Side-chain preferences of a nanobody against a Lachnospiraceae DUF1858 protein

The surface that the nanobody covers on the DUF1858 domain-containing protein from Lachnospiraceae is almost entirely helical, with a hydrophobic patch lying beside a run of acidic side chains. All structures and binding effects described here are computed predictions rather than measurements.

Target sequence: MADVTKDMKISDILALNELIAPFLMQNGMGCVSCAASQAESLEEACEAHGIDVDDLTEDLNDVLREYREIQEASQNA

Starting nanobody: QVQLQESGGGSVQAGGSLRLSCVASGSTSSIFRMDWYRQAPGKQRELVAGILVRIFLFYGDFVKGRFTISRDNAKNTVYLQMDSLKPEDTAVYYCAARTSVRHGPREEYWGHGTQVTVSS

In silico complex, binder last:
Amino acid sequence: MADVTKDMKISDILALNELIAPFLMQNGMGCVSCAASQAESLEEACEAHGIDVDDLTEDLNDVLREYREIQEASQNA
Amino acid sequence: QVQLQESGGGSVQAGGSLRLSCVASGSTSSIFRMDWYRQAPGKQRELVAGILVRIFLFYGDFVKGRFTISRDNAKNTVYLQMDSLKPEDTAVYYCAARTSVRHGPREEYWGHGTQVTVSS
Repeated sequence: MADVTKDMKISDILALNELIAPFLMQNGMGCVSCAASQAESLEEACEAHGIDVDDLTEDLNDVLREYREIQEASQNA
Repeated sequence: QVQLQESGGGSVQAGGSLRLSCVASGSTSSIFRMDWYRQAPGKQRELVAGILVRIFLFYGDFVKGRFTISRDNAKNTVYLQMDSLKPEDTAVYYCAARTSVRHGPREEYWGHGTQVTVSS
């Protein structure tokens, strides 16, 4: 199940997980707070930074899925 | 394809320290997660530590602050600093990497392992 879609606002995406802001910066989104304050969607922010939104969206969902798996493994003694 | 090579294993006395290294080569840009696992004879392989997307560090419950995972951003190298070693830490330590799924199925790669022996 995808948690992130390209039409979601950056601010909503950032609220999902603390890893997202630094991950977006790693992927070329130099001012994530600027995108959030402008109420940009992920697609709009990617377009402004020359980032392939479909690739980044898939990566974001992979990060969130891996994070959940790690947290479940820690709680599953 | 990704190749992983561990190093830094050896023998130490209880209370000692070792630093393990894992160097990744090949198609390393696809690596999404790197972990250390260990396996003692007769036991199942267990997670020691890992790093997700070069940002999120996590540890197995038994580590209790004794081990630290880190990454050299200039290299595709992950380290495991092991302090306050106990005889119970004796095992073969394996490096593992997971790749992204956007260009095919998610794949998991393993090194050959490095022996760590802690004597009392």

Residues are numbered sequentially along each chain, not by an antibody scheme. Each trial makes one or more swaps in the parent sequence, the best binder so far, which stays the same unless a replacement is stated.

The first trial, Val53Ile, alters a CDR2 residue that rests against target Phe23 and Val63 and makes a backbone hydrogen bond to Gln26. Predicted binding is essentially unchanged. Isoleucine keeps these contacts and also reaches target Leu19, while binder Ile55 loses target Phe23, so gain and loss may cancel.

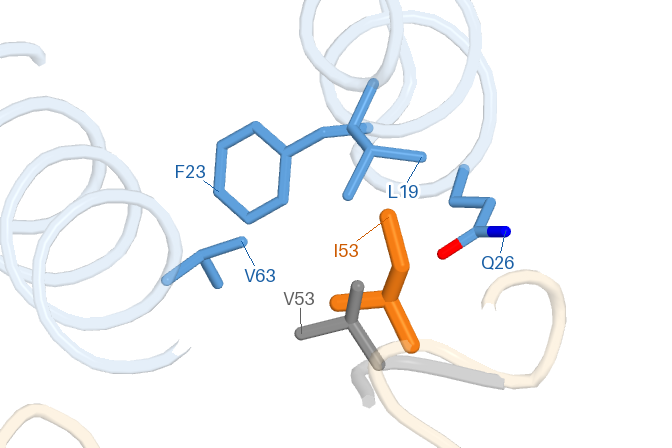
Val53Ile beside target Leu19, Phe23, Gln26 and Val63, with the old side chain gray, the new one orange and target residues blue. Here and below, any dashes link polar atoms that lie close in one sampled model; some don't hold up in repeat predictions, and the text doesn't count them.

His103Tyr changes a CDR3 residue with no consistent target contact, and predicted binding stays level. Tyrosine finds no steady partner either, which probably explains the indifference, although neighbouring binder residues pick up target Glu58 and Asp59.

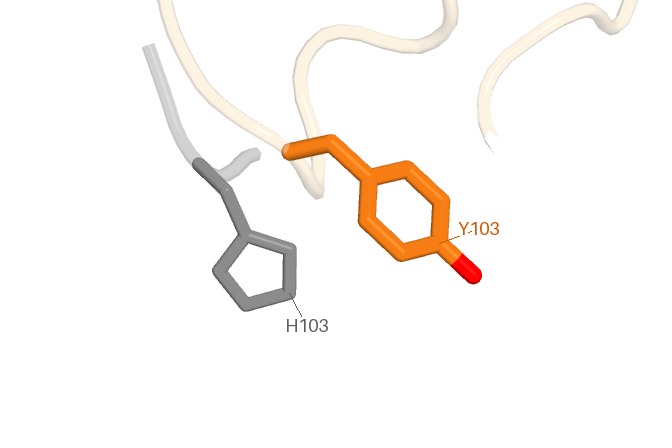
His103Tyr, with no target residue near enough to draw.

Phe56Gly removes a CDR2 ring that lies against target Leu19, Tyr67 and Ile70. Predicted binding is far weaker. The binder can no longer be placed reliably, suggesting that this parent sequence depends on the ring as a hydrophobic anchor.

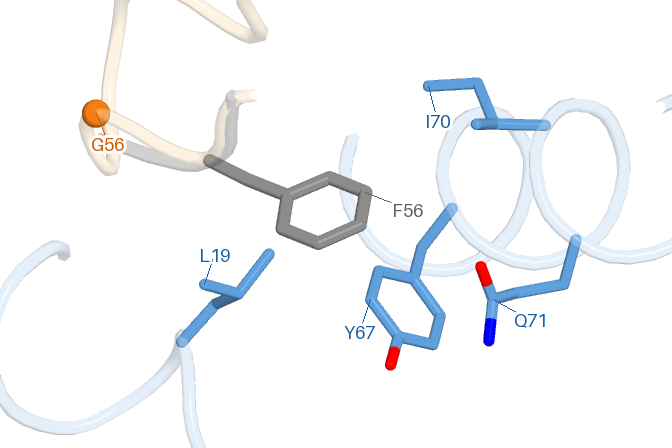
Phe56Gly laid onto the earlier pose, with target Leu19, Tyr67, Ile70 and Gln71.

Arg102Tyr replaces a CDR3 arginine that forms salt bridges with target Asp55 and Asp59 and touches Glu58. There is little change in predicted binding. Tyrosine instead meets target Asn27 and Ile51, with hydrogen bonds to the Asn27 backbone and from its own backbone to Asp59, plausibly compensating for the lost charge pairs.

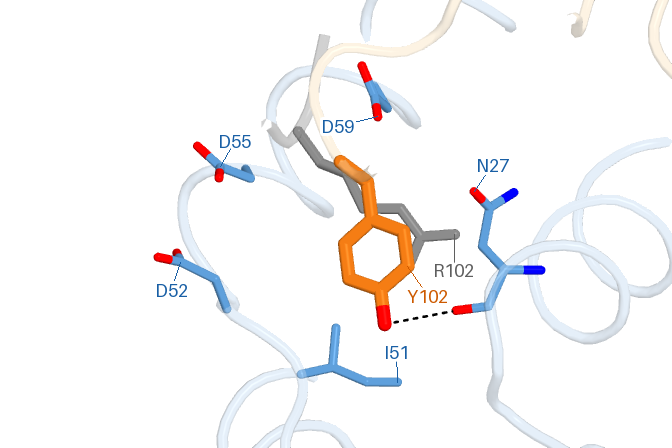
Arg102Tyr with target Asn27, Ile51, Asp55 and Asp59, the old binder laid onto the new pose.

Ile55Asp, Phe58Leu and Arg106Val come together. The isoleucine covers target Pro22, Phe23 and Gln26, the phenylalanine touches Ile70, and the arginine pairs with Glu66 and Glu69 near Arg65. Predicted binding becomes much weaker, and no reliable pose emerges. A carboxylate on the hydrophobic patch and lost salt bridges are both possible causes.

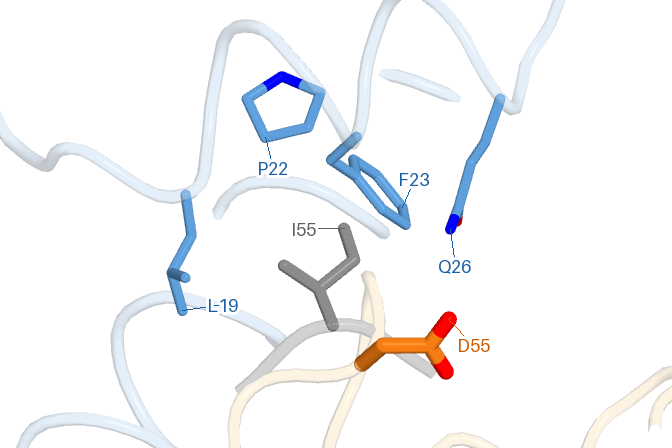
Ile55Asp laid onto the earlier pose, with target Leu19, Pro22, Phe23 and Gln26.

Phe32Leu shrinks a CDR1 residue lying across target Asp59, Asp62, Val63 and Glu66. Predicted binding is stronger, and the variant becomes the parent sequence. Leucine touches only target Glu66, but binder Leu52 now reaches target Val63, and the binder's Val101 backbone hydrogen-bonds to target Asp62. The smaller side chain may let the adjacent loops settle closer.

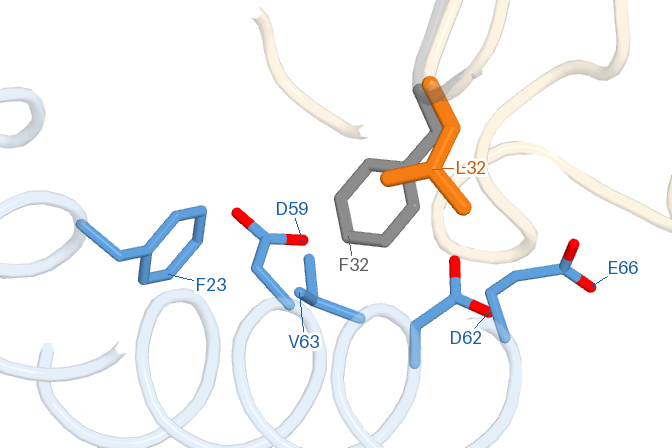
Phe32Leu with target Phe23, Asp59, Asp62, Val63 and Glu66.

The next trial combines Arg54Asn, Ser100Tyr and Val101Arg. The arginine only grazes target Gln26, the serine brushes Asp59 and Asp62, and the valine holds Asp62. Far stronger predicted binding carries all three swaps into the parent sequence. Binder Asn54 has no steady contact, Tyr100 spreads over target Asp59, Asp62 and Val63, and binder Arg101 keeps the backbone bond despite nearby target Arg65. Binder Leu32 also gains target Asp62 and Val63. Fuller packing by tyrosine is a plausible explanation, though no swap is isolated.

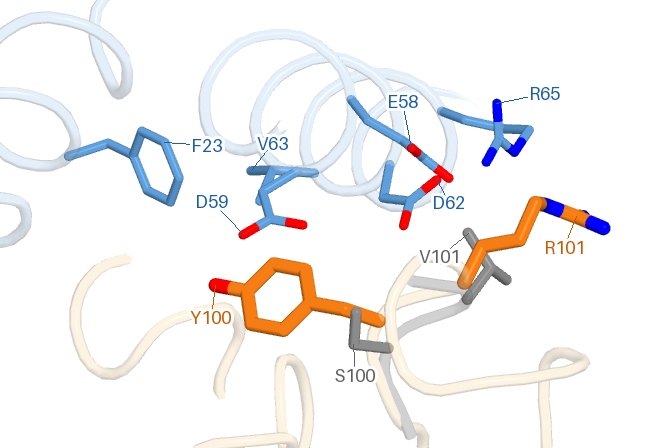
Val101Arg and Ser100Tyr with target Asp59, Asp62, Val63 and Arg65.

Arg98Lys alters a CDR3 residue that bridges target Glu66 and Glu69. Predicted binding holds steady. Lysine pairs with Glu66 alone, so a positive charge reaching that glutamate appears sufficient.

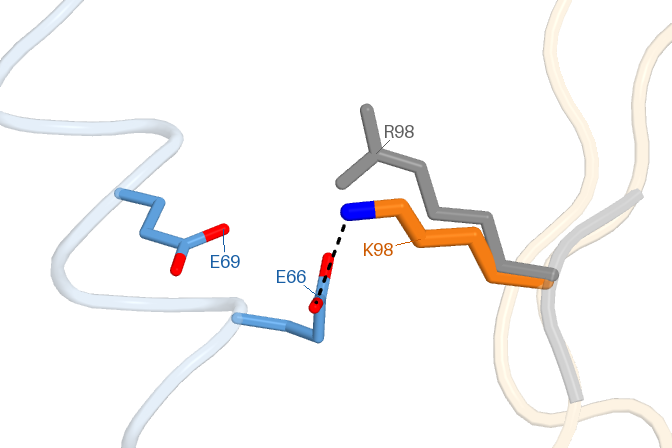
Arg98Lys with target Glu66 and Glu69.

Arg33His, Val53Ala and Phe56Leu are tried jointly. The arginine pairs with target Glu66 and touches Ile70, the valine meets Phe23 and Val63, and the phenylalanine covers Leu19 and Tyr67. The result is weaker predicted binding. Histidine offers target Glu66 a hydrogen bond in place of the salt bridge, alanine loses Phe23 but bonds to Gln26 through its backbone, and leucine retains both partners. Lost charge or thinner packing could be responsible.

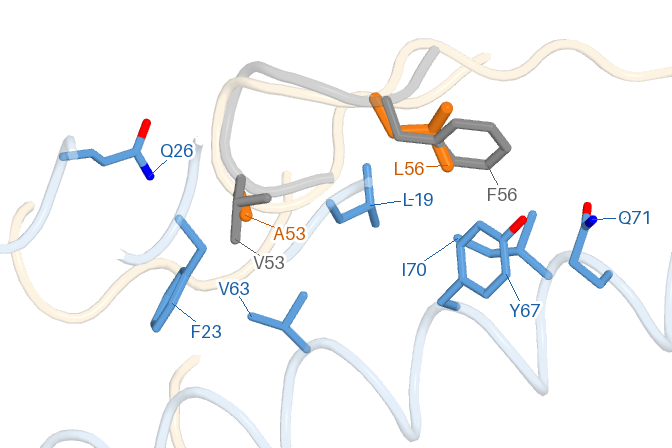
Phe56Leu and Val53Ala with target Leu19, Phe23, Val63 and Tyr67.

Leu32Phe and Tyr100Ser restore two starting residues, alongside Phe56Tyr. Beforehand, the leucine touches target Asp62, Val63 and Glu66, the tyrosine Asp59, Asp62 and Val63, and the phenylalanine Leu19 and Tyr67. Binding is predicted to be far weaker. Binder Phe32 keeps only target Glu66, and serine scarcely reaches Asp62, while binder Tyr56 adds a hydrogen bond to target Gln71. Poorer coverage around target Asp62 and Val63 probably contributes.

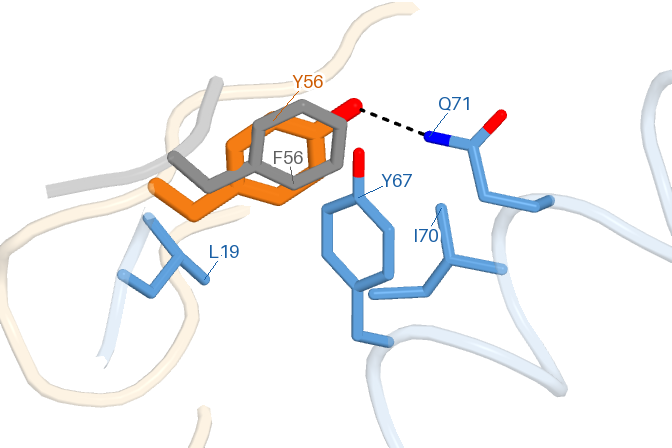
Phe56Tyr with target Leu19, Tyr67, Ile70 and Gln71.

Leu32Tyr changes only the leucine against target Asp62, Val63 and Glu66. Predicted binding weakens sharply. Tyrosine hydrogen-bonds to Glu66 but gives up Asp62, and contacts rearrange nearby, with binder Arg33 losing target Ile70. Taken with the phenylalanine result, this suggests that an aromatic ring is too bulky here.

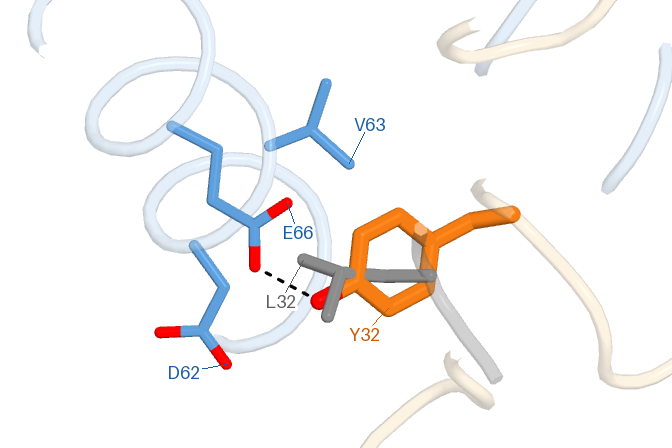
Leu32Tyr with target Asp62, Val63 and Glu66.

Phe56Glu replaces the ring on target Leu19 and Tyr67 with an acid. Much weaker predicted binding follows. Glutamate makes no lasting contact, and binder Arg98 loses its salt bridge to target Glu69. A negative charge probably suits neither the hydrophobic patch nor its acidic surroundings.

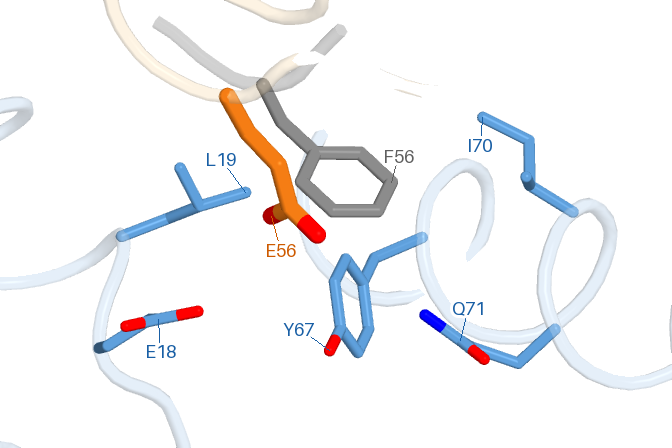
Phe56Glu with target Glu18, Leu19, Tyr67 and Ile70.

Phe56Tyr, Tyr100Leu and Arg101Val alter, respectively, the contacts with target Leu19 and Tyr67, with Asp59, Asp62 and Val63, and with Asp62. Predicted binding is weaker. The new tyrosine again bonds to target Gln71 and valine preserves the backbone bond to Asp62, but leucine reaches only Asp59. Losing the CDR3 ring may matter, although the other swaps could share the cost.

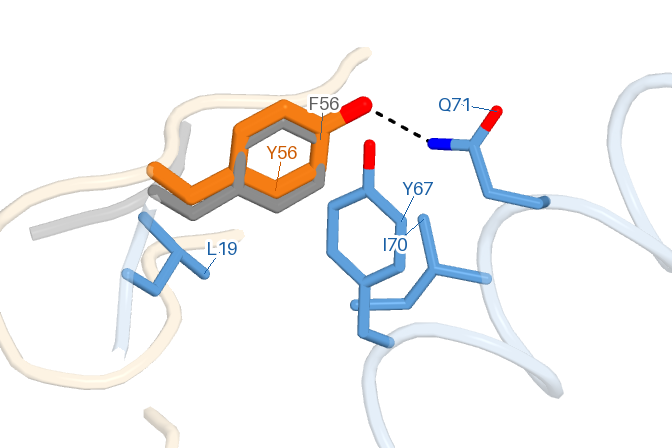
Phe56Tyr beside target Leu19, Tyr67, Ile70 and Gln71.

Val53Ala, Phe56His and Tyr100Phe change the valine on target Phe23 and Val63, the ring on Leu19 and Tyr67, and the ring on Asp59, Asp62 and Val63. Predicted binding is about the same. Alanine and histidine keep their predecessors' partners, and binder Phe100 covers target Phe23, Asp59 and Asp62. The tyrosine hydroxyl thus seems dispensable, at least in this combination.

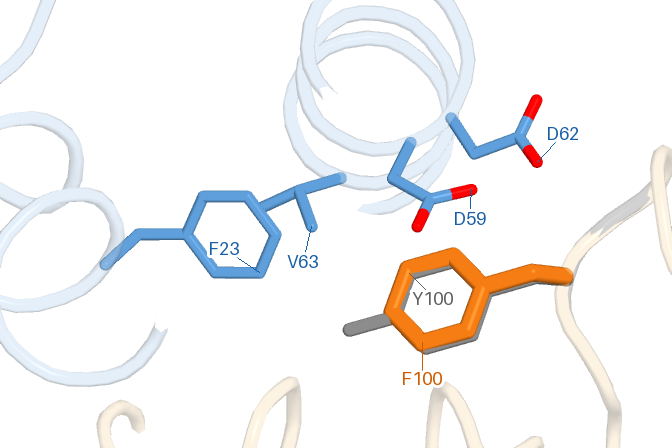
Tyr100Phe with target Phe23, Asp59, Asp62 and Val63.

Ile55Val trims a side chain that sits on target Leu19, Pro22, Phe23 and Gln26. This leaves predicted binding much as it was. Valine only skims the patch, but a new hydrogen bond from binder Asn54 to target Gln26 may help offset the looser fit.

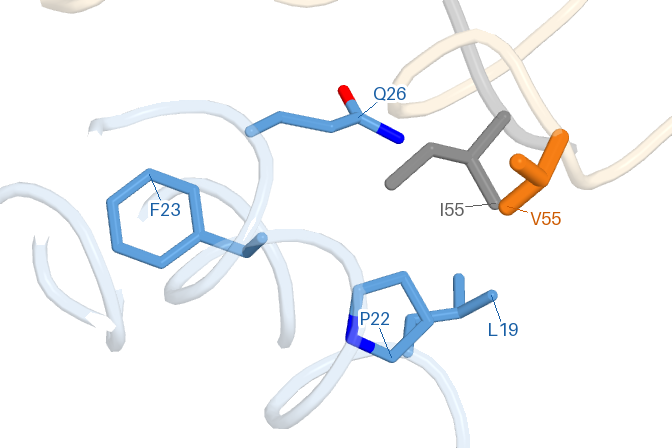
Ile55Val with target Leu19, Pro22, Phe23 and Gln26.

Phe56Gly is tried in the current parent sequence, where the ring touches target Leu19 and Tyr67. This time predicted binding is stronger, and the swap is carried forward. Glycine hardly meets Leu19, but binder Arg33 adds packing against target Glu66, and the binder's framework Leu47 reaches target Ala73 and Ser74. The swaps adopted since the earlier attempt may anchor the binder well enough that removing the ring lets the framework approach.

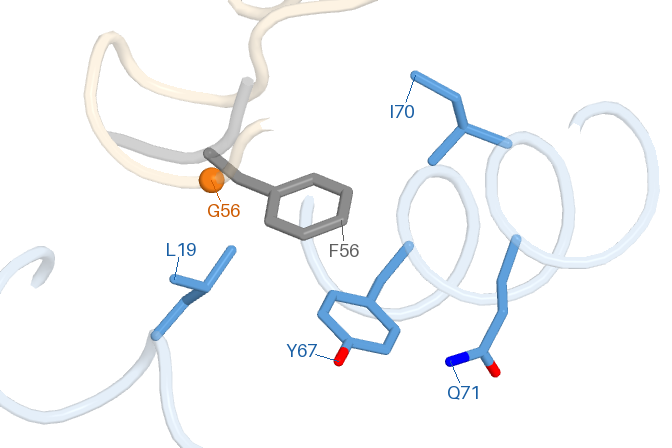
Phe56Gly with target Leu19, Tyr67, Ile70 and Gln71.

Arg33Met, Asp35Val and Arg102Phe replace three charged residues. The first contacts target Glu66 and Ile70, the second grazes Ile70, and the third pairs with Asp55 and Asp59. Predicted binding is far weaker, with no dependable placement of the binder. Removing salt bridges from two loops at once is a likely cause.

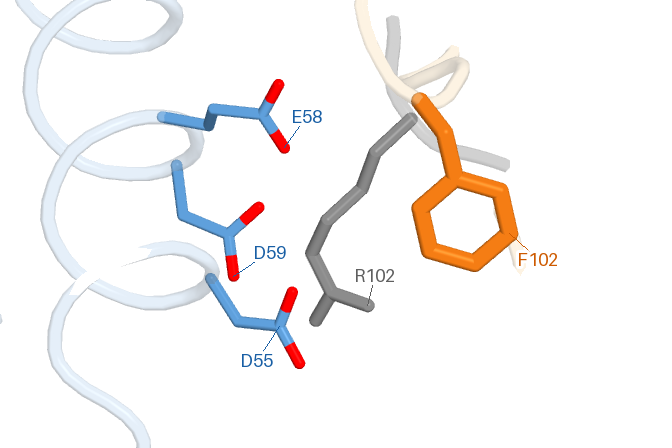
Arg102Phe with target Asp55, Glu58 and Asp59.

Ile55Gly removes the side chain resting on target Leu19, Pro22 and Gln26. Predicted binding weakens greatly. Glycine holds no steady contact, the binder shifts, and its Leu47 leaves target Ala73 and Ser74, although binder Arg106 gains salt bridges. Since valine was tolerated earlier, some hydrophobic bulk appears necessary here.

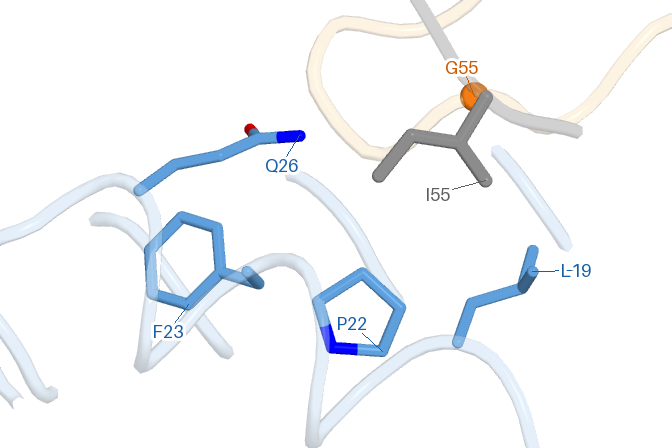
Ile55Gly with target Leu19, Pro22, Phe23 and Gln26.

Gly50Phe and Tyr59Thr change residues that lightly touch target Ile70 and Ser74, respectively, while Arg102Asn replaces the partner of target Asp55 and Asp59. Together they give far weaker predicted binding. In a shifted pose, phenylalanine meets target Tyr67 and Ile70, threonine meets Tyr67, and asparagine bonds to the Asp52 backbone. Binder Leu32 loses target Asp62, Val63 and Glu66, perhaps because added bulk and missing salt bridges displace the binder.

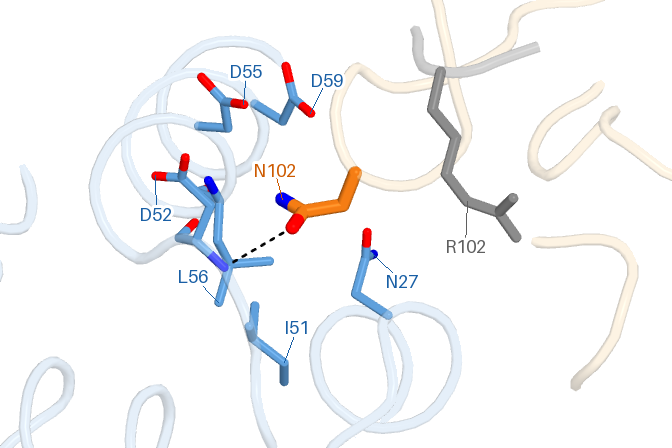
Arg102Asn with target Asp52, Asp55 and Asp59, the old binder laid onto the new pose.

The best design overall carries Phe32Leu, Arg54Asn, Phe56Gly, Ser100Tyr and Val101Arg. Its interface is confidently modelled, and its predicted binding is far stronger than that of the starting nanobody.

Final sequence: QVQLQESGGGSVQAGGSLRLSCVASGSTSSILRMDWYRQAPGKQRELVAGILVNIGLFYGDFVKGRFTISRDNAKNTVYLQMDSLKPEDTAVYYCAARTYRRHGPREEYWGHGTQVTVSS

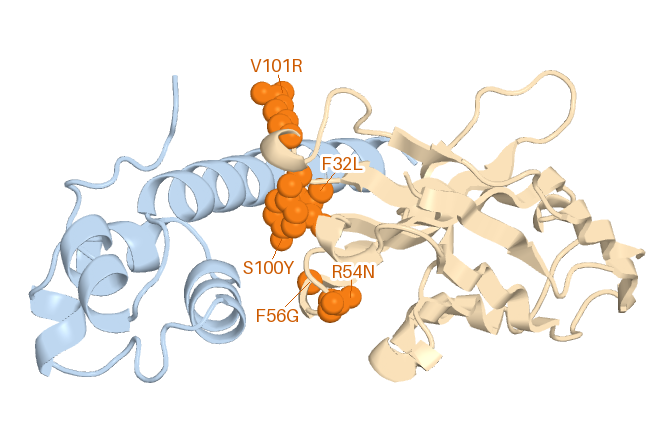
The final complex, with the target pale blue, the binder pale orange and side chains that differ from the start as orange spheres.

The predictions favor a binder that matches both parts of this surface. Aliphatic residues at binder positions 52, 53 and 55 cover the patch formed by target Leu19, Pro22, Phe23, Val63 and Tyr67. Positive side chains at binder positions 33, 98 and 102 meet target Glu66, Glu69, Asp55 and Asp59, although lysine at 98 and tyrosine at 102 are tolerated where tested. Between these regions, the binder does best with leucine at 32 and probably an aromatic ring at 100, with the backbone at 101 bonded to target Asp62.

Binder position 56 depends on context: glycine is favored only with the other adopted swaps in place, when the framework can reach the target's C-terminal end. The predictions argue against an aromatic ring at binder position 32, an acid at 56, loss of the hydrophobic side chain at 55 and, less certainly, removal of several salt bridges together.